User: What surface of the target does this antibody Fv cover?

The target is a ferrous iron transporter FeoA-like domain-containing protein from Desulfovibrionaceae: MKKTLNTILAGANACVVTIDAGRCATTRLESLGVYPGTKLAVVVNAGRGPMIISIGDGRLILERGIAIKVIVH

The starting design is: VH: EVQLVQSGAEVKKPGSSVKVSCKASGYEFTFYIMHWVRQAPGQGLEWIGEIQPQIDLTKYNQKFKDRATLTVDKSTSTAYMELSSLRSEDTAVYYCARRVPGEADDYLGVWGQGTLVTVSS VL: DIQMTQSPSSVSASVGDRVTITCKASQSISDYRAWYQQKPGKSPKLLIYKGSNLASGVPSRFSDSGSGTDFTLTISSLQPEDFATYFCQQVYDLPYTFGGGTKVEIK

The predicted pose of the binder on its target:
């Protein structure tokens, strides 16, 4: 079942399936380490405002509109 | 409500620099990428670049890469565009614009009122 | 750069007319496109984004149709407030580019 990253609760993990966006937005995310196969954890998801995720040792702040386009399982 | 208010018109000589400000209100400034677009008199629109305020990450149209500098002041919710080595061809109205919420791609939903920069000797 | 070729450059029309404006992209941009309206002395106003989505407050007489390379803005029944210049834009890849504009004038 496909989910969008913005639906993943804080403390939960997810794995990126695809990015549903144009080339510029996709490249922006890939340069930050978000690409198909990326394993990530959601650190902050308050339901509004940006999300904070972690990938390995790093943390990334994602605008909610961007998180909606990241398909995960 | 959501507003982008830009600094006033400027008259500049060739070779000088200009810095245009764009003060945001009515939303959380750091949540959205800010874009800059210009329009020469009687002409179309030209994208200059964008800045992500949270992390100061910039992308530029390569045409402007060596002359344009985008910055933000998060404490005042203000974005700045500086263009150096001005030429007469830089005479234009300069706009800041914020993308629509809820999309990953950069559709420009809120625009400042524009700042006329005139470059003449 | 992705080139956006917009036609016509101007059109004279009367209130109530159907107006169509065409934009052609130099490569497929899928539905990663937008249309803007600009009145003299004013900033652009977003009308349509990501193919068929109307921006907030935009009346339904405005619509977009077409492919990833050839698409059209239609105003089904022109109103007095619609006399303006219209621009297409691609947001698929950098640098973002705009069409040259179409001025819709009173006949």
């Amino acid at each position: 079942m496909k989910k969008t990253l913005n639906t993943i609760l804080a403390g939960a993990n997810a794995c990126v399936v695809t990015i549903d966006a144009g080339r510029c937005a996709t490249t922006r995310l890939e340069s930050l380490g978000v690409y198909p196969g990326t394993k990530l954890a959601v650190v902050v998801n308050a339901g509004r405002g940006p999300m904070i995720i972690s990938i390995g040792d790093g943390r990334l702040i994602l605008e909610r509109g961007i998180a909606i386009k990241v398909i995960v399982h | 409500e959501v507003q982008l208010v830009q600094s006033g018109a400027e008259v500049k000589k060739p070779g000088s620099s200009v810095k245009v400000s764009c003060k945001a209100s009515g939303y959380e400034f750091t949540f959205y990428i800010m874009h800059w677009v210009r329009q020469a008199p009687g002409q179309g629109l030209e994208w200059i670049g964008e800045i992500q305020p949270q992390i100061d990450l910039t992308k530029y149209n390569q045409k402007f890469k060596d002359r344009a500098t985008l910055t933000v002041d998060k404490s005042t919710s203000t974005a700045y565009m500086e263009l150096s080595s001005l030429r007469s061809e830089d005479t234009a109205v300069y706009y800041c614009a914020r993308r629509v919420p809820g999309e990953a791609d950069d559709y420009l939903g809120v625009w400042g009122q524009g700042t006329l920069v005139t470059v003449s000797s | 750069d992705i080139q956006m070729t917009q036609s016509p450059s101007s059109v004279s029309a009367s209130v109530g007319d159907r107006v169509t404006i065409t934009c052609k992209a130099s490569q497929s941009i899928s539905d990663y496109r937008a249309w803007y309206q600009q009145k003299p002395g004013k900033s652009p106003k977003l009308l349509i984004y990501k193919g068929s989505n109307l921006a907030s407050g935009v009346p339904s007489r405005f619509s977009d149709s077409g492919s990833g390379t050839d698409f059209t803005l239609t105003i089904s029944s022109l109103q007095p407030e619609d006399f303006a210049t219209y621009f297409c834009q691609q947001v698929y890849d950098l640098p973002y580019t705009f069409g040259g504009g179409t001025k819709v004038e009173i006949k």

Reply: It covers two helical stretches, a strand and nearby loops, where charged side chains lie beside hydrophobic ones. All structures and binding outcomes here are computed predictions, not measurements. HC and LC mark the binder's heavy and light chains, each numbered sequentially; residues without a prefix belong to the target. Each step starts from the running best and is compared with it.

User: HC E103 forms a salt bridge with K69, and LC D93 with R23. What do HC E103Q and LC D93I do together?

Reply: Predicted affinity falls, and no reliable pose emerges. Lost charge pairing is a plausible cause, but the two changes cannot be separated here. The start remains the running best.

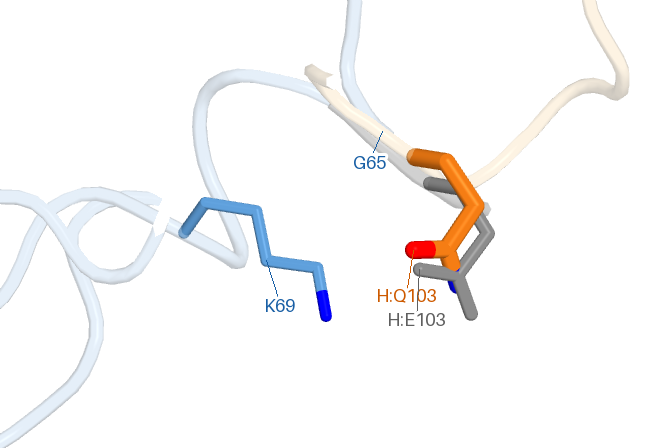
HC E103Q near target G65 and K69, with the old side chain gray, the new one orange and target residues blue. The close-ups each come from a single predicted structure, whose polar contacts are dashed; some don't hold up in repeat predictions, and the text doesn't count them.

User: HC F31, in CDR-H1, rests against G49 and P50. What about HC F31I?

Reply: The modelled interaction gets much stronger, making this the running best. Isoleucine touches P50, I61 and E63, while HC Q54 gains a hydrogen bond to the I61 backbone and HC I55 reaches L32. Some contacts with A21 and I66 disappear. The smaller side chain may let the neighboring loops settle better.

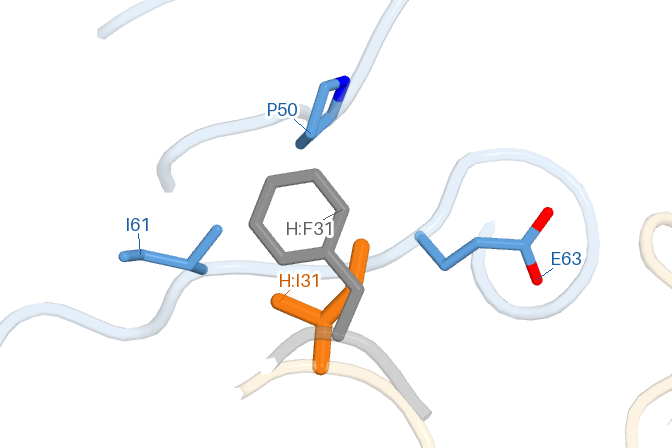
HC F31I with target P50, I61 and E63, the old binder laid onto the new pose.

User: Nearby, HC I33 lies against R28. How does HC I33V fare?

Reply: Predicted affinity rises, and the change is kept. Valine still touches R28, and HC Q52 joins it, although LC Y96 loses a hydrogen bond there. Trimming a carbon may make room around the arginine.

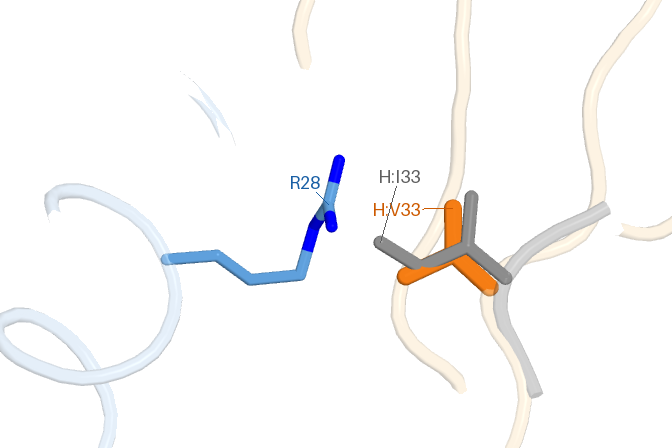
HC I33V beside target R28.

User: LC Y96, in CDR-L3, contacts C24. What follows from LC Y96L?

Reply: Predicted affinity is about level, so the running best stands. Leucine finds no lasting contact, but LC Y92 gains contacts with G22 and R23, perhaps compensating.

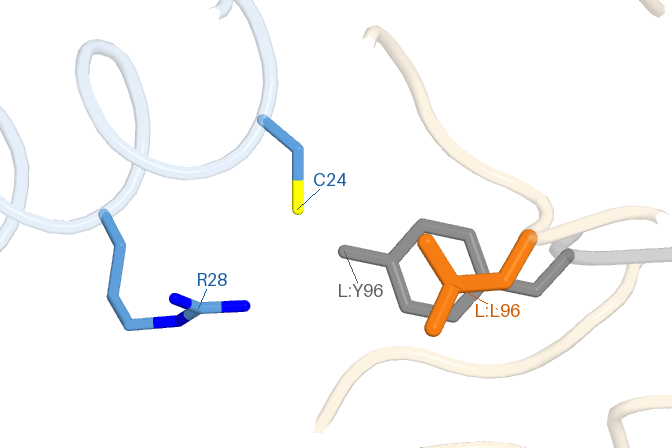
LC Y96L near target C24 and R28.

User: In CDR-H3, HC R99 pairs with E63 and touches I66. And HC R99G?

Reply: By the model, this variant is far less likely to bind, and it is dropped. Glycine holds neither contact. It probably leaves E63 without a charge partner and may loosen the loop.

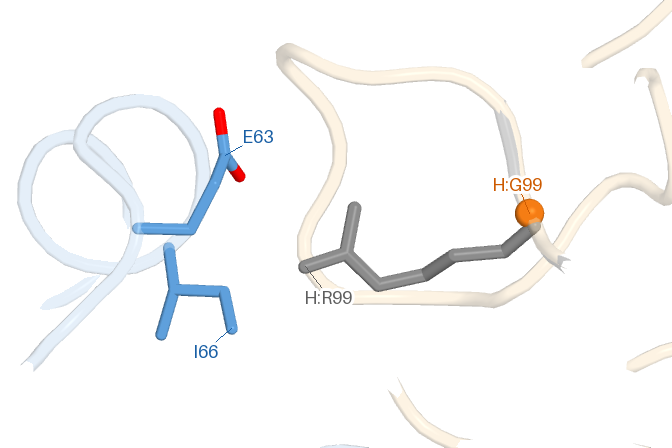
HC R99G with target E63 and I66.

User: HC P101 only grazes E63. Does HC P101N matter?

Reply: The modelled interaction is much the same, and proline stays. Asparagine also just brushes E63, suggesting a minor role for this side chain, though the HC G102 backbone loses its hydrogen bond to E63.

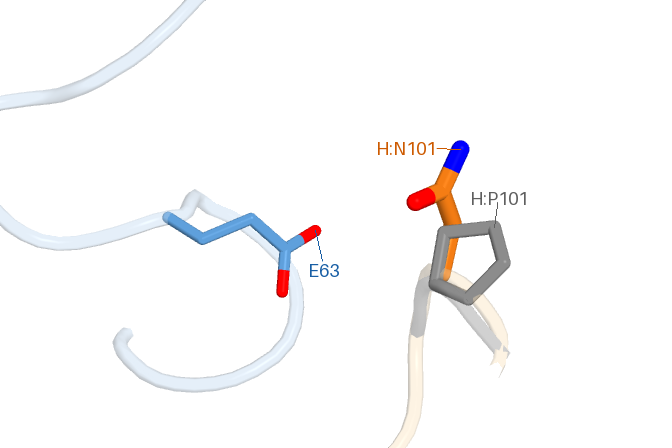
HC P101N beside target E63.

User: Further along that loop, HC A104 leans on K69. What does HC A104P do?

Reply: Predicted affinity holds steady, so alanine remains. Proline touches A21, I66 and K69; its compact ring seems to fit without adding a net benefit.

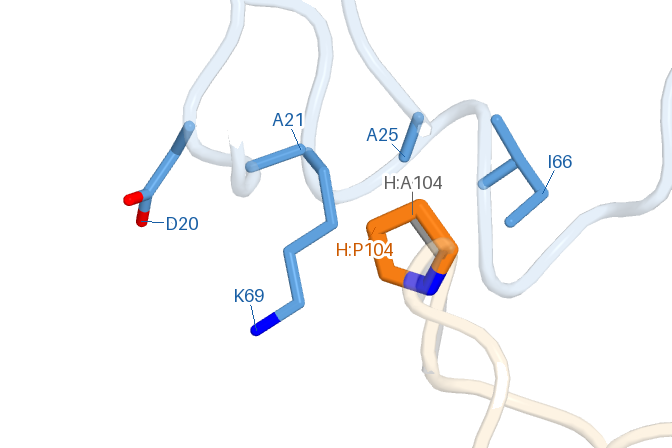
HC A104P among target D20, A21, A25, I66 and K69.

User: And HC A104I, at that same contact with K69?

Reply: Predicted affinity falls sharply, and the change is discarded. The binder cannot be placed with confidence, so crowding by the branched side chain is only a guess.

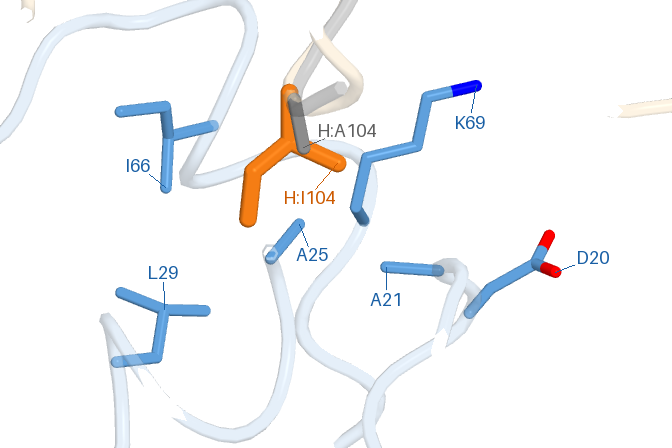
HC A104I among target D20, A21, A25, L29, I66 and K69.

User: LC L94 touches C24, while HC P101 skims E63. What if LC L94F accompanies HC P101N?

Reply: The pair is about as likely to bind, by the model, and is not kept. Phenylalanine spans C24 and T27, and asparagine stays marginal. Losing the contacts of HC V33 with R28 and HC G102 with E63 may offset the added packing.

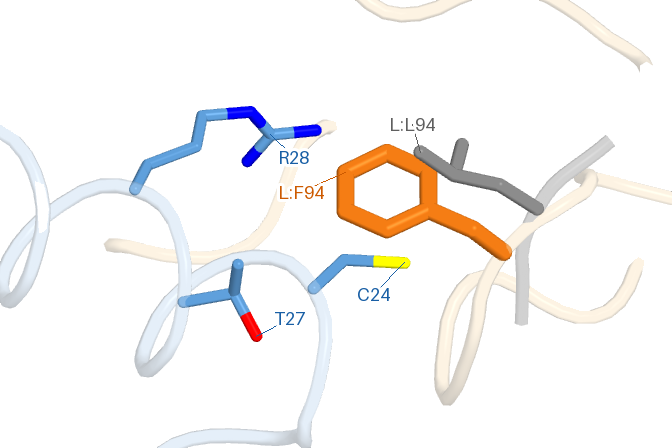
LC L94F with target C24, T27 and R28.

User: HC Q54, in CDR-H2, lies against I61 and hydrogen-bonds to its backbone. How about HC Q54Y?

Reply: The modelled interaction gets much weaker, so glutamine stays. Tyrosine bonds to the R59 backbone and touches L60 instead. Its ring apparently cannot reproduce glutamine's fit against the strand.

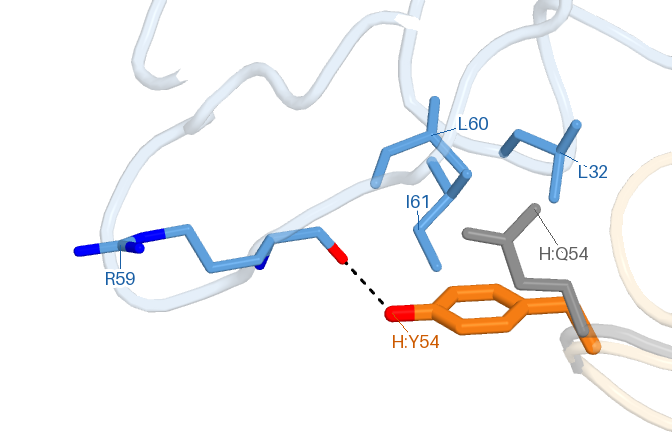
HC Q54Y near target L32, R59, L60 and I61.

User: HC D106 makes a salt bridge from CDR-H3 to R28. What happens with HC D106Q?

Reply: A large fall in predicted affinity rules it out. Glutamine still touches R28 but is neutral, which suggests that the negative charge is what counts.

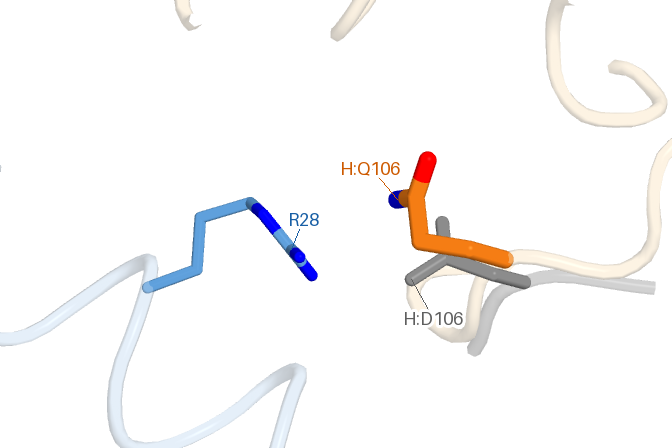
HC D106Q beside target R28.

User: HC E50, in CDR-H2, also pairs with R28. What about HC E50R?

Reply: The model makes binding far less likely, and glutamate is retained. There is no trustworthy pose, but an arginine facing R28 would be expected to turn attraction into repulsion.

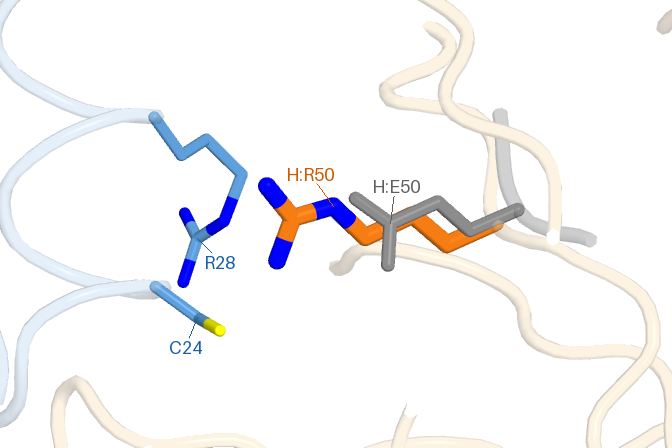
HC E50R near target C24 and R28.

User: HC Q54 holds the I61 backbone, and HC K59 hardly reaches T27. How do HC Q54V and HC K59E fare together?

Reply: Predicted affinity falls steeply, and neither is carried forward. The pose is uncertain. Valine's side chain cannot hydrogen-bond, though the charge reversal could also contribute.

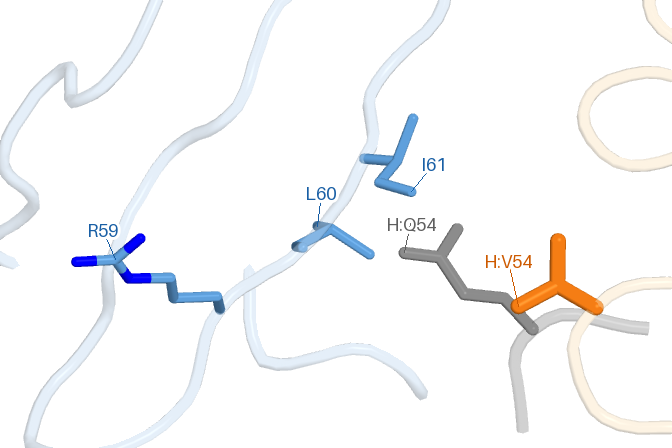
HC Q54V with target R59, L60 and I61.

User: The HC G102 backbone bonds to E63, and LC Y96 touches C24. What of HC G102E with LC Y96M?

Reply: The modelled interaction gets weaker, leaving the running best in place. Glutamate merely brushes G65 and K69, and methionine has no stable contact. Since LC Y96L is tolerated, losing glycine is the likelier cause, although this step does not isolate it.

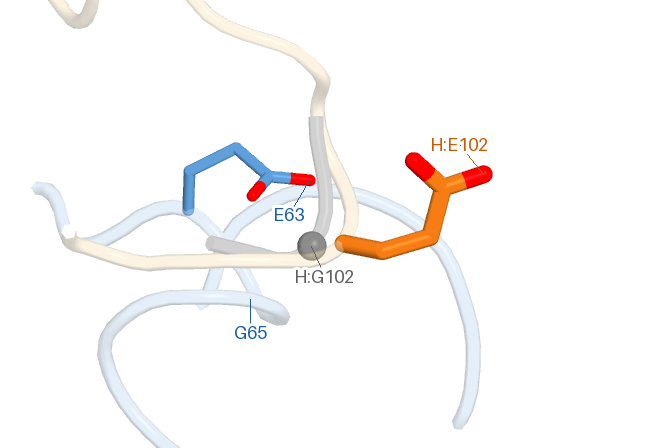
HC G102E near target E63 and G65.

User: Back at HC A104, which rests on K69, what does HC A104L give?

Reply: A much weaker modelled interaction, so it is set aside. Leucine reaches A21, L29, I66 and K69, yet HC Q54 loses its packing against I61. Extra bulk may push the binder out of its seat.

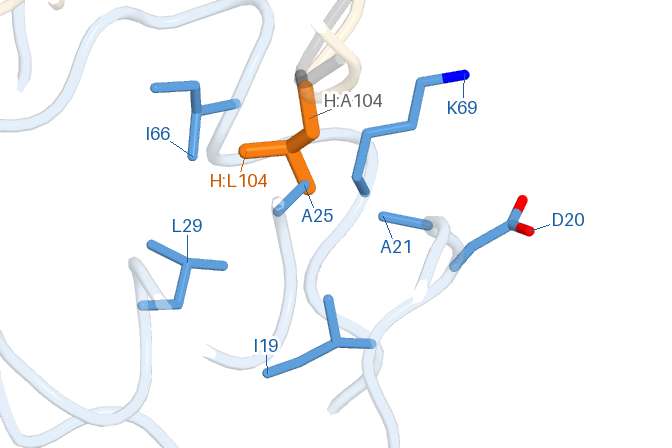
HC A104L among target I19, D20, A21, A25, L29, I66 and K69.

User: HC V33 contacts R28, and HC I55 contacts L32. What about HC V33W plus HC I55W?

Reply: Binding becomes much less likely, by the model, and both are dropped. The tryptophans keep those contacts and HC W55 adds L60, but HC Q52 leaves R28. One or both rings may be too large.

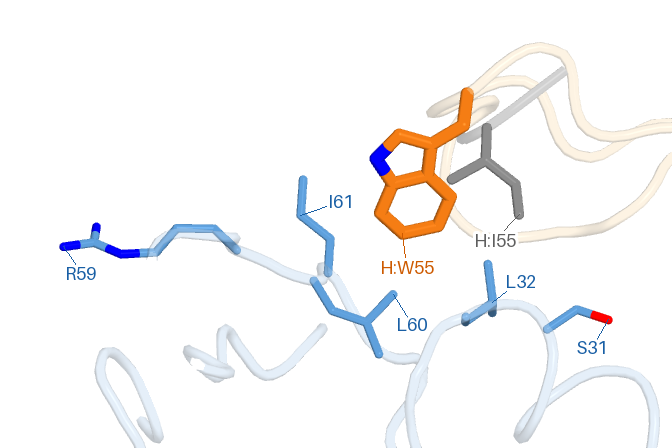
HC I55W near target S31, L32, R59, L60 and I61.

User: LC L94 and LC Y96 both sit against C24. What happens when LC L94F and LC Y96L are combined?

Reply: Predicted affinity rises, and the pair enters the running best. Phenylalanine covers C24, T27 and R28, while leucine only skims C24 and R28. Neither change helps in its earlier step, so the smaller leucine may give the new ring room.

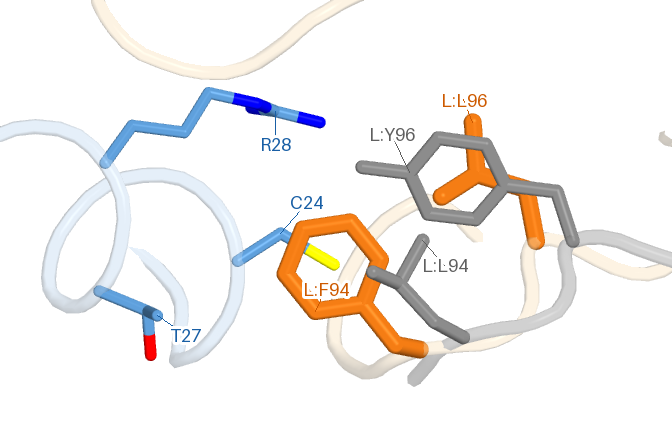
LC L94F and LC Y96L with target C24, T27 and R28.

User: HC E103 still pairs with K69. What does HC E103N do?

Reply: Predicted affinity is essentially unchanged, and glutamate stays. Asparagine lightly touches E63, G65 and I66. The salt bridge goes, but so does the close approach of LC K50 to K69, so lost attraction and relieved repulsion may cancel. This hints that LC D93I matters more in the first step.

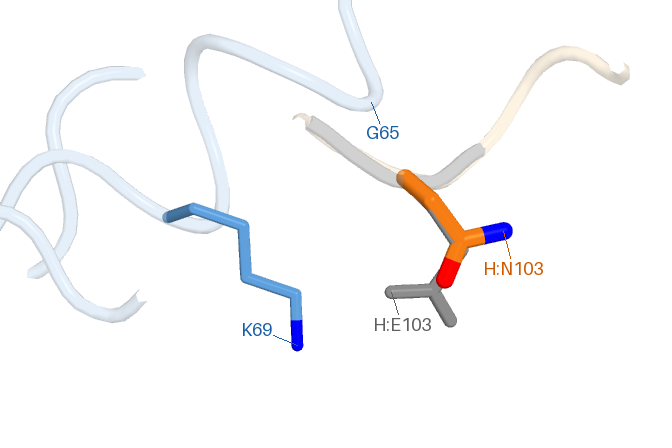
HC E103N near target G65 and K69.

User: Which design ranks highest overall?

Reply: The one carrying HC F31I, HC I33V, LC L94F and LC Y96L. Its predicted affinity is far above the start's, and its interface is modelled confidently.

Its sequence is: VH: EVQLVQSGAEVKKPGSSVKVSCKASGYEFTIYVMHWVRQAPGQGLEWIGEIQPQIDLTKYNQKFKDRATLTVDKSTSTAYMELSSLRSEDTAVYYCARRVPGEADDYLGVWGQGTLVTVSS VL: DIQMTQSPSSVSASVGDRVTITCKASQSISDYRAWYQQKPGKSPKLLIYKGSNLASGVPSRFSDSGSGTDFTLTISSLQPEDFATYFCQQVYDFPLTFGGGTKVEIK

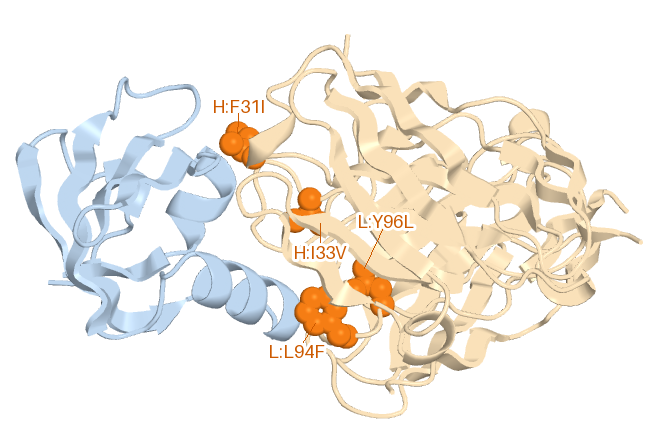
The whole final complex, with the target pale blue, the binder pale orange and side chains that differ from the start as orange spheres.

User: What does this target want from a binder?

Reply: The predictions favor matched charges: acidic HC E50 and HC D106 around R28, and basic HC R99 against E63. An acid at LC 93 may matter for R23, whereas the charge at HC 103 looks dispensable.

Around these, they favor modest hydrophobic side chains at HC 31 and HC 33, glutamine at HC 54 for the I61 backbone, and phenylalanine at LC 94, paired with leucine at LC 96, against the helix bearing C24. HC 104 does best with compact alanine or proline, and HC 102 probably with glycine.

They disfavor removing or reversing the central charges, putting longer side chains at HC 104, and placing tryptophans at both HC 33 and HC 55. Touching more of the target does not by itself raise predicted affinity.